Mutating a minibinder against a bacterial YceI-like protein

The target, a lipid/polyisoprenoid-binding YceI-like domain-containing protein: MHLGKLTLISTAALLSACSNGADTNTAKMDRTVVEAATDVAGEIEMRGADLSVLPSGTYKSEQGHAYVAFQYWHQEYSRPIIRWGTTDATIVFDNENPENSTLSVSLPTEDLDTGVEAWDKHIKSADFFDVENYPEVTFVSTDISQIKDGYGTLTGNLTIKDVTKPFTLTGTVNKVGKHFRSGVDMFGVSAKGTLSRSEFGVDTYAPSADEIEITIEVEFQKVE

The starting binder, 83 residues long: GEERVKKLYDMFQVRYPDQDGDLETFKKLYNLYKKQFPEEFEKMTDDEFIKELMKFYAIYKLAREQGFSDDEFLELWKLYKAQ

Backbone model:
Amino acid sequence: MHLGKLTLISTAALLSACSNGADTNTAKMDRTVVEAATDVAGEIEMRGADLSVLPSGTYKSEQGHAYVAFQYWHQEYSRPIIRWGTTDATIVFDNENPENSTLSVSLPTEDLDTGVEAWDKHIKSADFFDVENYPEVTFVSTDISQIKDGYGTLTGNLTIKDVTKPFTLTGTVNKVGKHFRSGVDMFGVSAKGTLSRSEFGVDTYAPSADEIEITIEVEFQKVE
Amino acid sequence: GEERVKKLYDMFQVRYPDQDGDLETFKKLYNLYKKQFPEEFEKMTDDEFIKELMKFYAIYKLAREQGFSDDEFLELWKLYKAQ
């Protein structure tokens, strides 16, 4: 083969090995792969909304888009999803000193929805939440200082029935903006946490289904 | 410990809900990062580490699509970090 053909064949062999997905080191570490790695990592750096553009003020959960739900393993078969029908959440946001911001949540437990009428009645009974004596679950923030760039952990006092314990949520601000119709300032959040229900005295049939995963999806709007 | 790994996994799922990583893959990458980059691991807060680990996981997924070994993945990660 001619000198130029050998050069092209060597280049083509390197490209061919790369295109085959084979375990050839030379083809795998080319500039294109490093650029792809940089691109995917760059997407990660841009997650979490910029809170610097959110005005200071009081923000309340918008009931059409407020989901507080929990899941547990039912006998290893499935993970039922149970939600509160009403979420009364208030954020006092301090744009200049975000660490001074607060969150207060009230969840009327009469509004729990299992999707199954018999389970709705049972979960609200003295066997579980005992709604007659303890009509709401509450959460009051104590440390919001670990939320940075629209992401992080929030700790507060969670009260279920007559038990209050520290509880940590991990959350992200998905978007900061204005409501498309009213123009009010708003933001949306996703958050998760895990707890043991028996530690709050919701211990019927424990340790069965004792670990509870909490999922939160809430839109907040500034109030006048 | 295992409690910290579970906390970090919960944080990971919240921050990156569109990622399909399971707990086993998360534990693998947590342990791999901690073993390979112990100084970086020790100086990061949990929140900083979750962002770092998500970048690590995203590049790991890319490396798997390319048929990379774990060593080749680590080399790709080092090349990314050197930029």

The site has two parts. Binder helices 4 and 5 lie along a largely nonpolar stretch of target helix and loop from K28 to E45, while helix 1 meets the target's strand residues Y151, T153, T170 and K192. All structures here are modeled, so every effect on binding is a prediction rather than a measurement. Each round mutates the parent, the best binder so far.

1. How is binding affected by R15L, where the helix 1 arginine rests on target Y151? Positively, the prediction says, and this variant becomes the parent. Leucine keeps Y151 and adds target T170, suggesting that a nonpolar side chain suits this strand surface. Elsewhere, binder D47 gains hydrogen bonds to target T153, which may also help.

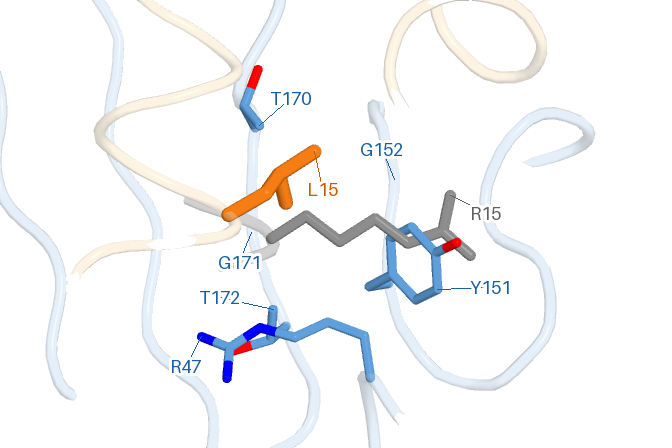
R15L, with the old side chain in gray, the new in orange, and target residues including Y151 and T170 in blue. Dashes in these pictures mark polar contacts in a single prediction; the text follows the consensus of the predictions, so the two can differ.

2. In helix 4, E65 grazes target S10, and in helix 5, L76 nestles among target M29, V33, V34 and A37. Is E65H/L76W a good idea or a bad one? A bad one: predicted binding drops sharply, and the parent stays. No reliable pose emerges. Tryptophan may overfill a spot suited to leucine, though the two mutations cannot be separated.

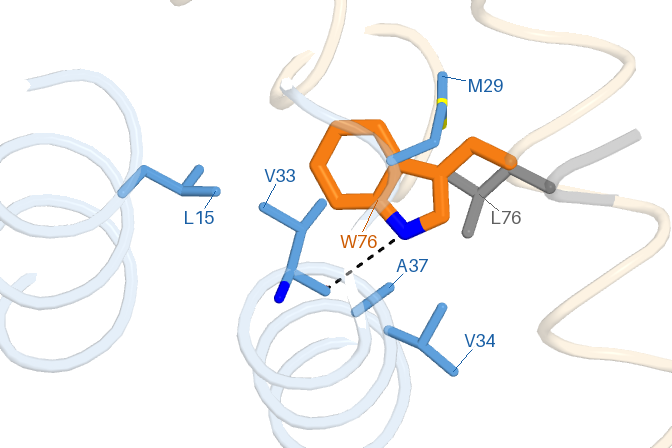
L76W among target M29, V33, V34 and A37.

3. Can V14F/L76E, which replaces that same leucine and a helix 1 valine touching target T170 and K192, out-bind the parent? No, it is predicted to fall far short, and its pose is uncertain. Burying a charge at 76 could be costly, as could extra bulk at 14. Both double mutants remove L76, which suggests, without proving, that its fit matters.

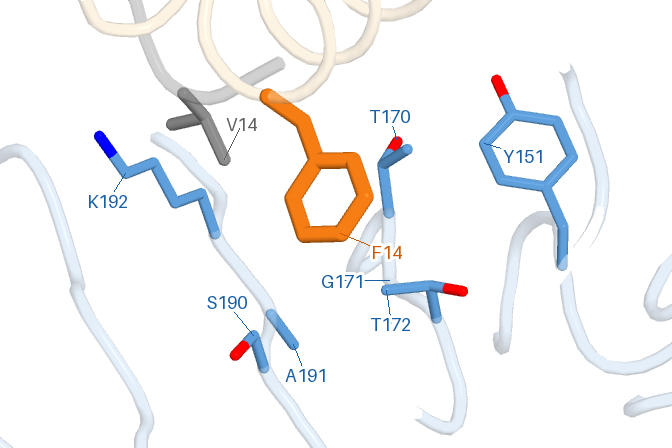
V14F near target T170, T172 and K192.

4. What does E72L do, given that this helix 5 glutamate leans on target M29? It leaves predicted binding as is, and the parent stands. Leucine touches the same methionine, so a greasier side chain seems to add nothing.

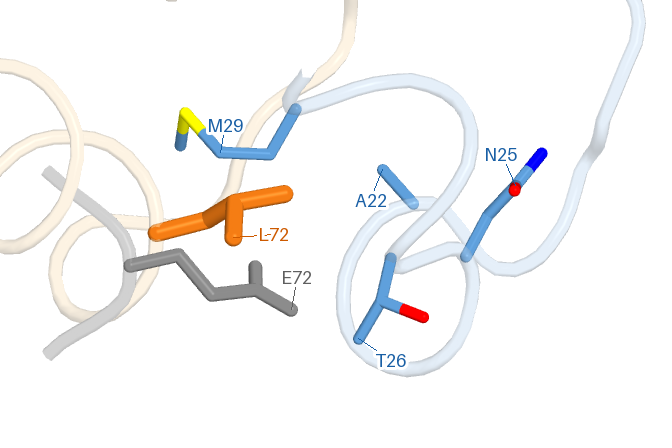
E72L beside target N25 and M29.

5. How is binding affected when E72A trims that same neighbor of target M29? It isn't, really, in the model, so E72 stays. Alanine touches target N25 instead, and binder P17 picks up target R47. The M29 contact from this position appears dispensable.

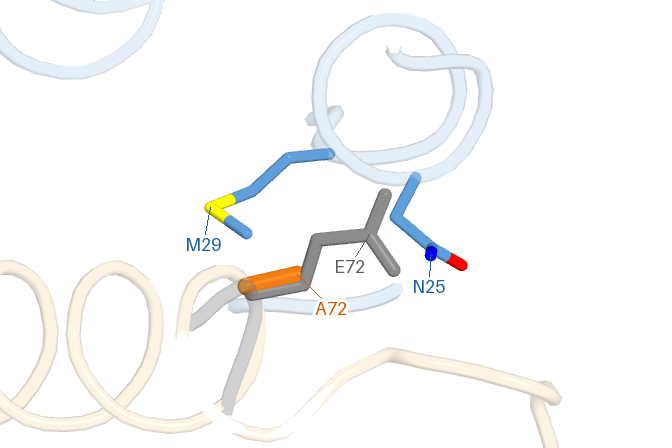
E72A near target N25 and M29, with the old binder laid onto the new pose.

6. What about L79I, at a helix 5 leucine lying against target M29 and V34: good idea or bad? Neither, really. Computed binding holds steady, and L79 is retained. Isoleucine keeps only V34, which may be enough for this position.

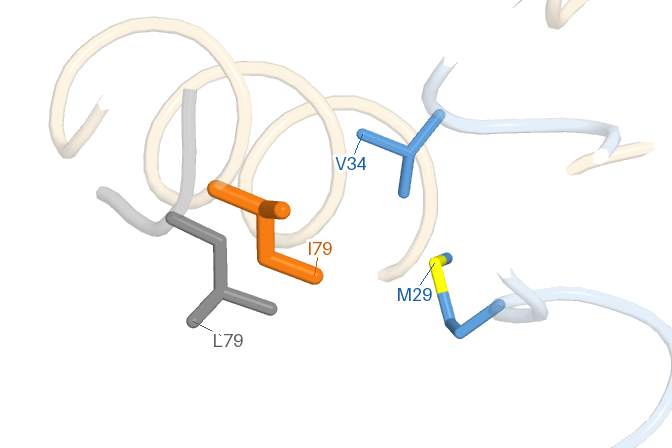
L79I beside target M29 and V34.

7. Can F68M, at a loop phenylalanine touching target M29 and V33, out-bind the parent? No, it ties in the prediction and is set aside. Methionine keeps M29 and trades V33 for target K28, so a flexible nonpolar chain can apparently stand in for the ring.

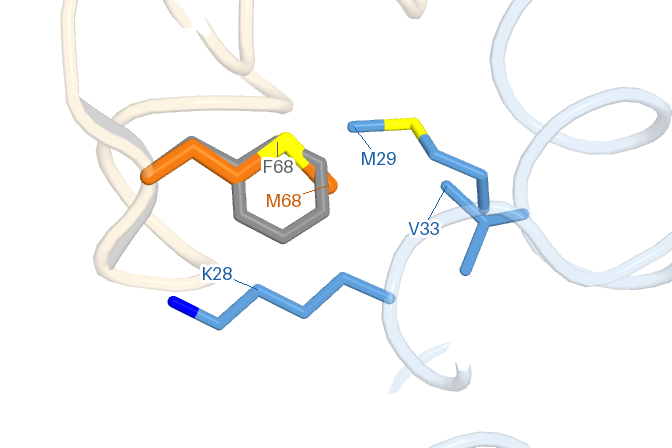
F68M near target K28, M29 and V33, with the old binder overlaid on the new pose.

8. In helix 4, K51 forms salt bridges with target E45 and D149 and a hydrogen bond with target Y151. Briefly, how does K51N change binding? It leaves it as is, by the model's estimate, and is not kept. Asparagine gives up those links and rests on target M46. A new salt bridge from binder K6 to target E211 may compensate, or the lost links may be worth little.

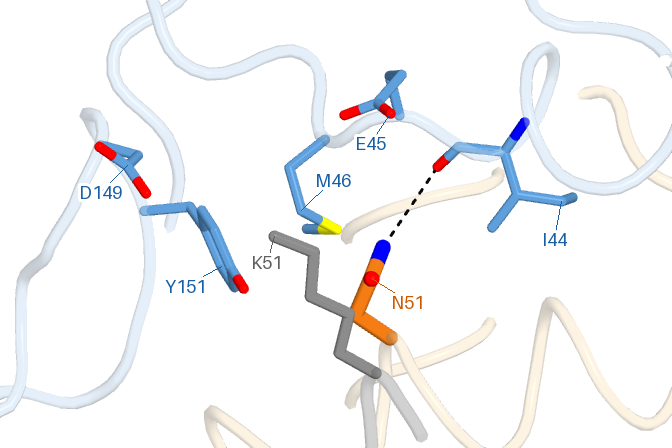
K51N among target E45, M46, D149 and Y151.

9. How is binding affected by K55W, where the helix 4 lysine lies along target A41 and I44 and pairs with target E45? Negatively, according to the prediction, so the parent stays. Tryptophan keeps A41 and I44 but loses E45, while binder A58 and D47 also shed contacts. The bulky, uncharged ring may disturb how helix 4 sits.

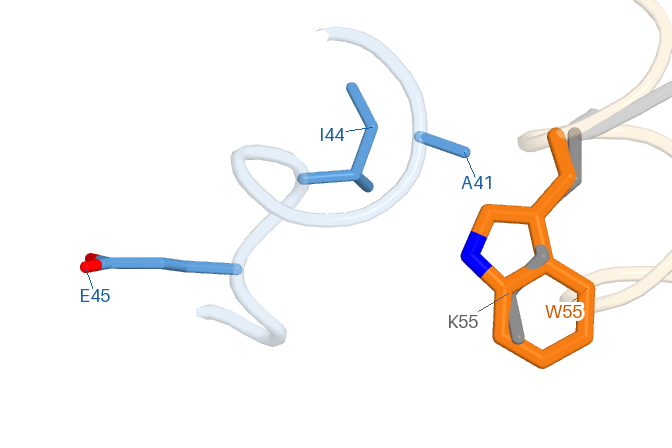
K55W beside target A41, I44 and E45.

10. Is E75K, reversing a helix 5 charge that sits against target M29, good or bad for binding? Neither: expected affinity holds steady, and the parent is unchanged. Lysine only brushes target N25, while binder E72 regains target K28. The sign of the charge at 75 seems unimportant.

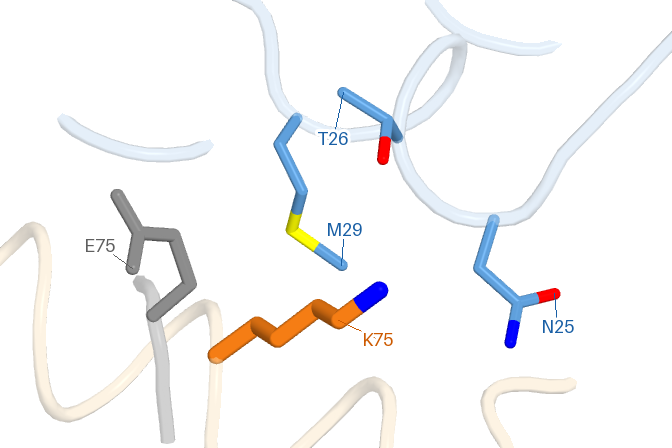
E75K near target N25, T26 and M29.

11. Can T45S, at a loop threonine that just reaches target Q146, beat the parent? No, the model calls it a tie, and T45 remains. Serine makes the same glancing contact, so the missing methyl group probably does little.

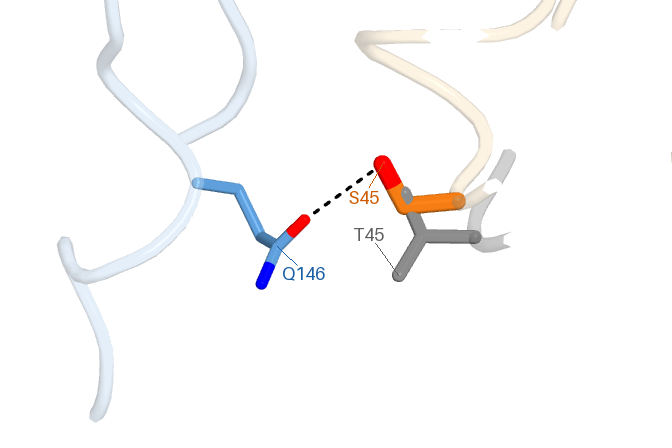
T45S beside target Q146.

12. In short, what does K55R do in place of the lysine that touches target A41 and I44 and bridges to E45? It leaves modeled binding where it is and is not adopted. Arginine keeps A41 and I44 but loses the salt bridge. Since tryptophan loses it too, that loss alone is unlikely to explain round 9.

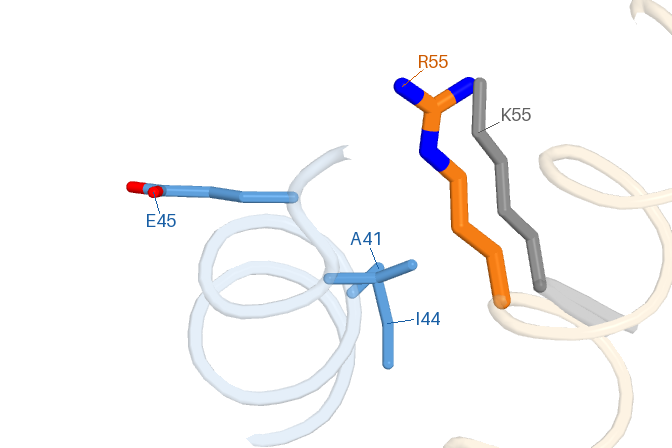
K55R beside target A41, I44 and E45.

13. How is binding affected by E75S, which shortens the glutamate resting on target M29? Hardly at all, as computed, and the parent carries on. Serine makes no lasting contact with the target, further evidence that this position contributes little.

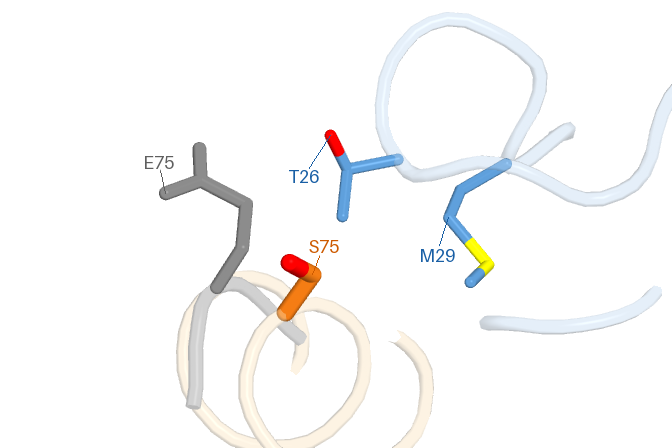
E75S near target T26 and M29.

14. And L15I, at the helix 1 leucine touching target Y151 and T170: good idea or bad? Good idea. Predicted affinity rises, and this becomes the parent. Isoleucine keeps both contacts and adds a backbone hydrogen bond to target R47. Branching closer to the main chain may position the end of the helix for that bond.

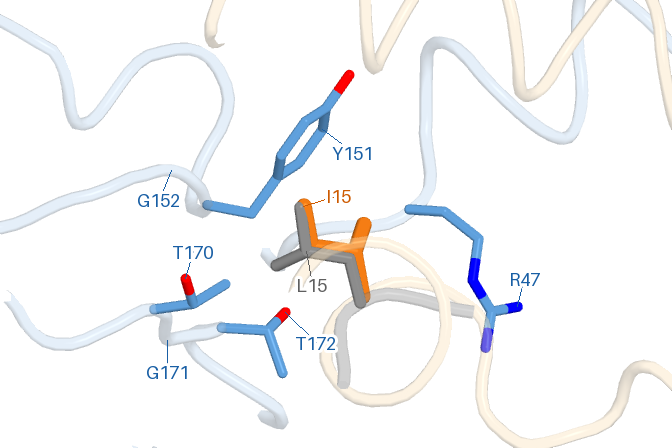
L15I among target R47, Y151 and T170.

15. In helix 4, D47 touches target Q146 and hydrogen-bonds to target T153. Can D47K out-bind the parent? No, they are predicted to tie, so the parent stays. Lysine forms a salt bridge with target D149 and hydrogen bonds to the backbone of target Q146 and Y151. Binder M11, I15 and Y16 lose contacts, however, perhaps offsetting the gains.

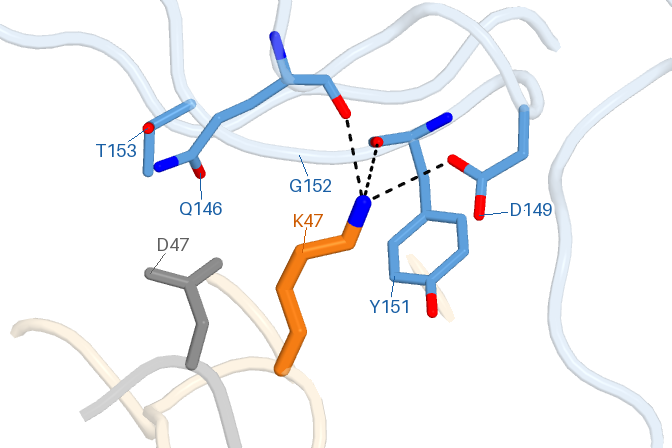
D47K among target Q146, D149, Y151 and T153.

16. In this parent, E72 touches target M29 and also forms a salt bridge with target K28. Put simply, what does E72L do now? It leaves predicted binding unchanged and is passed over. Leucine holds only M29, so the salt bridge appears to be worth little, as is common for charge pairs open to water.

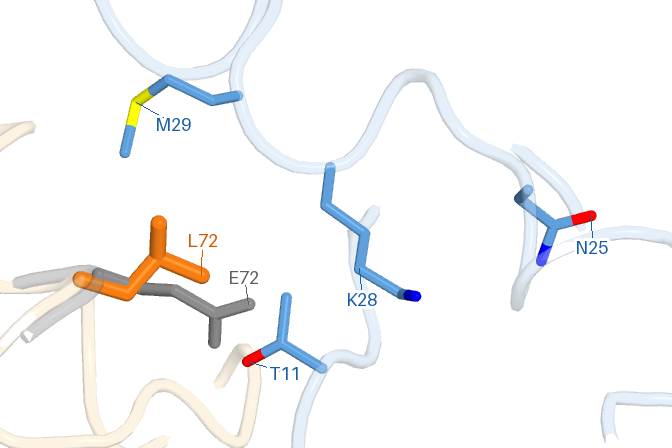
E72L near target N25, K28 and M29.

17. How is binding affected by M11I/D47K, where the helix 1 methionine lies on target T153 and T170 and the aspartate meets target Q146 and T153? Positively, in the model, and both mutations carry forward. The pose shifts: I11 sits on target Y151 and T170, K47 pairs with target D149 and bonds to the Y151 backbone, and binder Q13 gains a hydrogen bond to target K192. Because D47K alone ties, M11I seems to make the difference, by itself or in concert with the lysine.

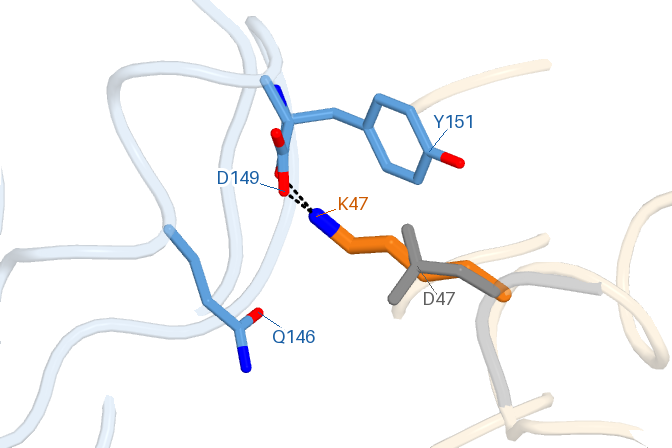
D47K near target Q146, D149 and Y151, with the old binder superimposed on the new pose.

18. In helix 2, K27 has no consistent target contact, while L62 in helix 4 covers target A36 and A37. Is K27R/L62F a good idea or a bad one? A good one: expected affinity rises, and the pair is kept. F62 extends to target V40 while holding both alanines, and binder I59 gains target A41. R27 still makes no regular contact, so the ring spreading over small nonpolar residues is the likelier cause, though neither mutation is tested alone.

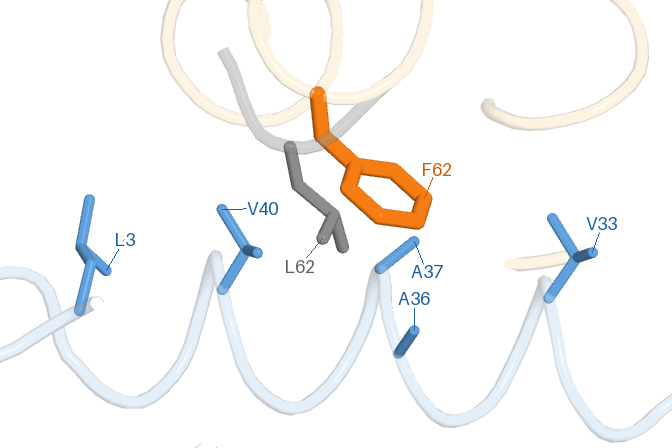
L62F against target V33, A36, A37 and V40.

The best design comes from round 18, carries M11I/R15I/K27R/D47K/L62F relative to the start, and is predicted to bind far better, with a confidently modeled interface.

Its sequence: GEERVKKLYDIFQVIYPDQDGDLETFRKLYNLYKKQFPEEFEKMTDKEFIKELMKFYAIYKFAREQGFSDDEFLELWKLYKAQ

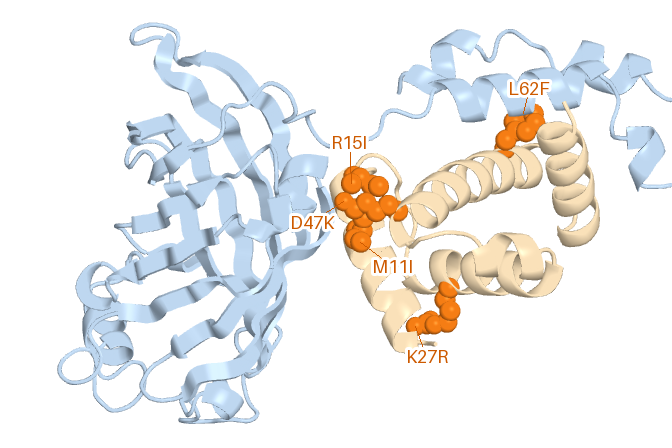
The final complex, with the target in pale blue, the binder in pale orange, and side chains that differ from the start as orange spheres.

What does this target want from a binder? On its strands, the predictions favor compact, branched nonpolar side chains: binder I11, V14 and I15 cover target Y151 and T170, with a backbone hydrogen bond from I15 to target R47. A lysine at binder position 47 complements target D149, though it shows no gain alone. Along the target's helical stretch, they favor a broad nonpolar face, with binder F62 over target A36, A37 and V40, and binder L76 against target M29, V33, V34 and A37.

Binder positions 68 and 79 accept the nonpolar substitutes tried, 55 accepts lysine or arginine, and the changes at 45, 51, 72 and 75 make little predicted difference, even when salt bridges are lost. The predictions argue against tryptophan at 55 and, with the caution due to paired mutations, against a very bulky or charged replacement for L76.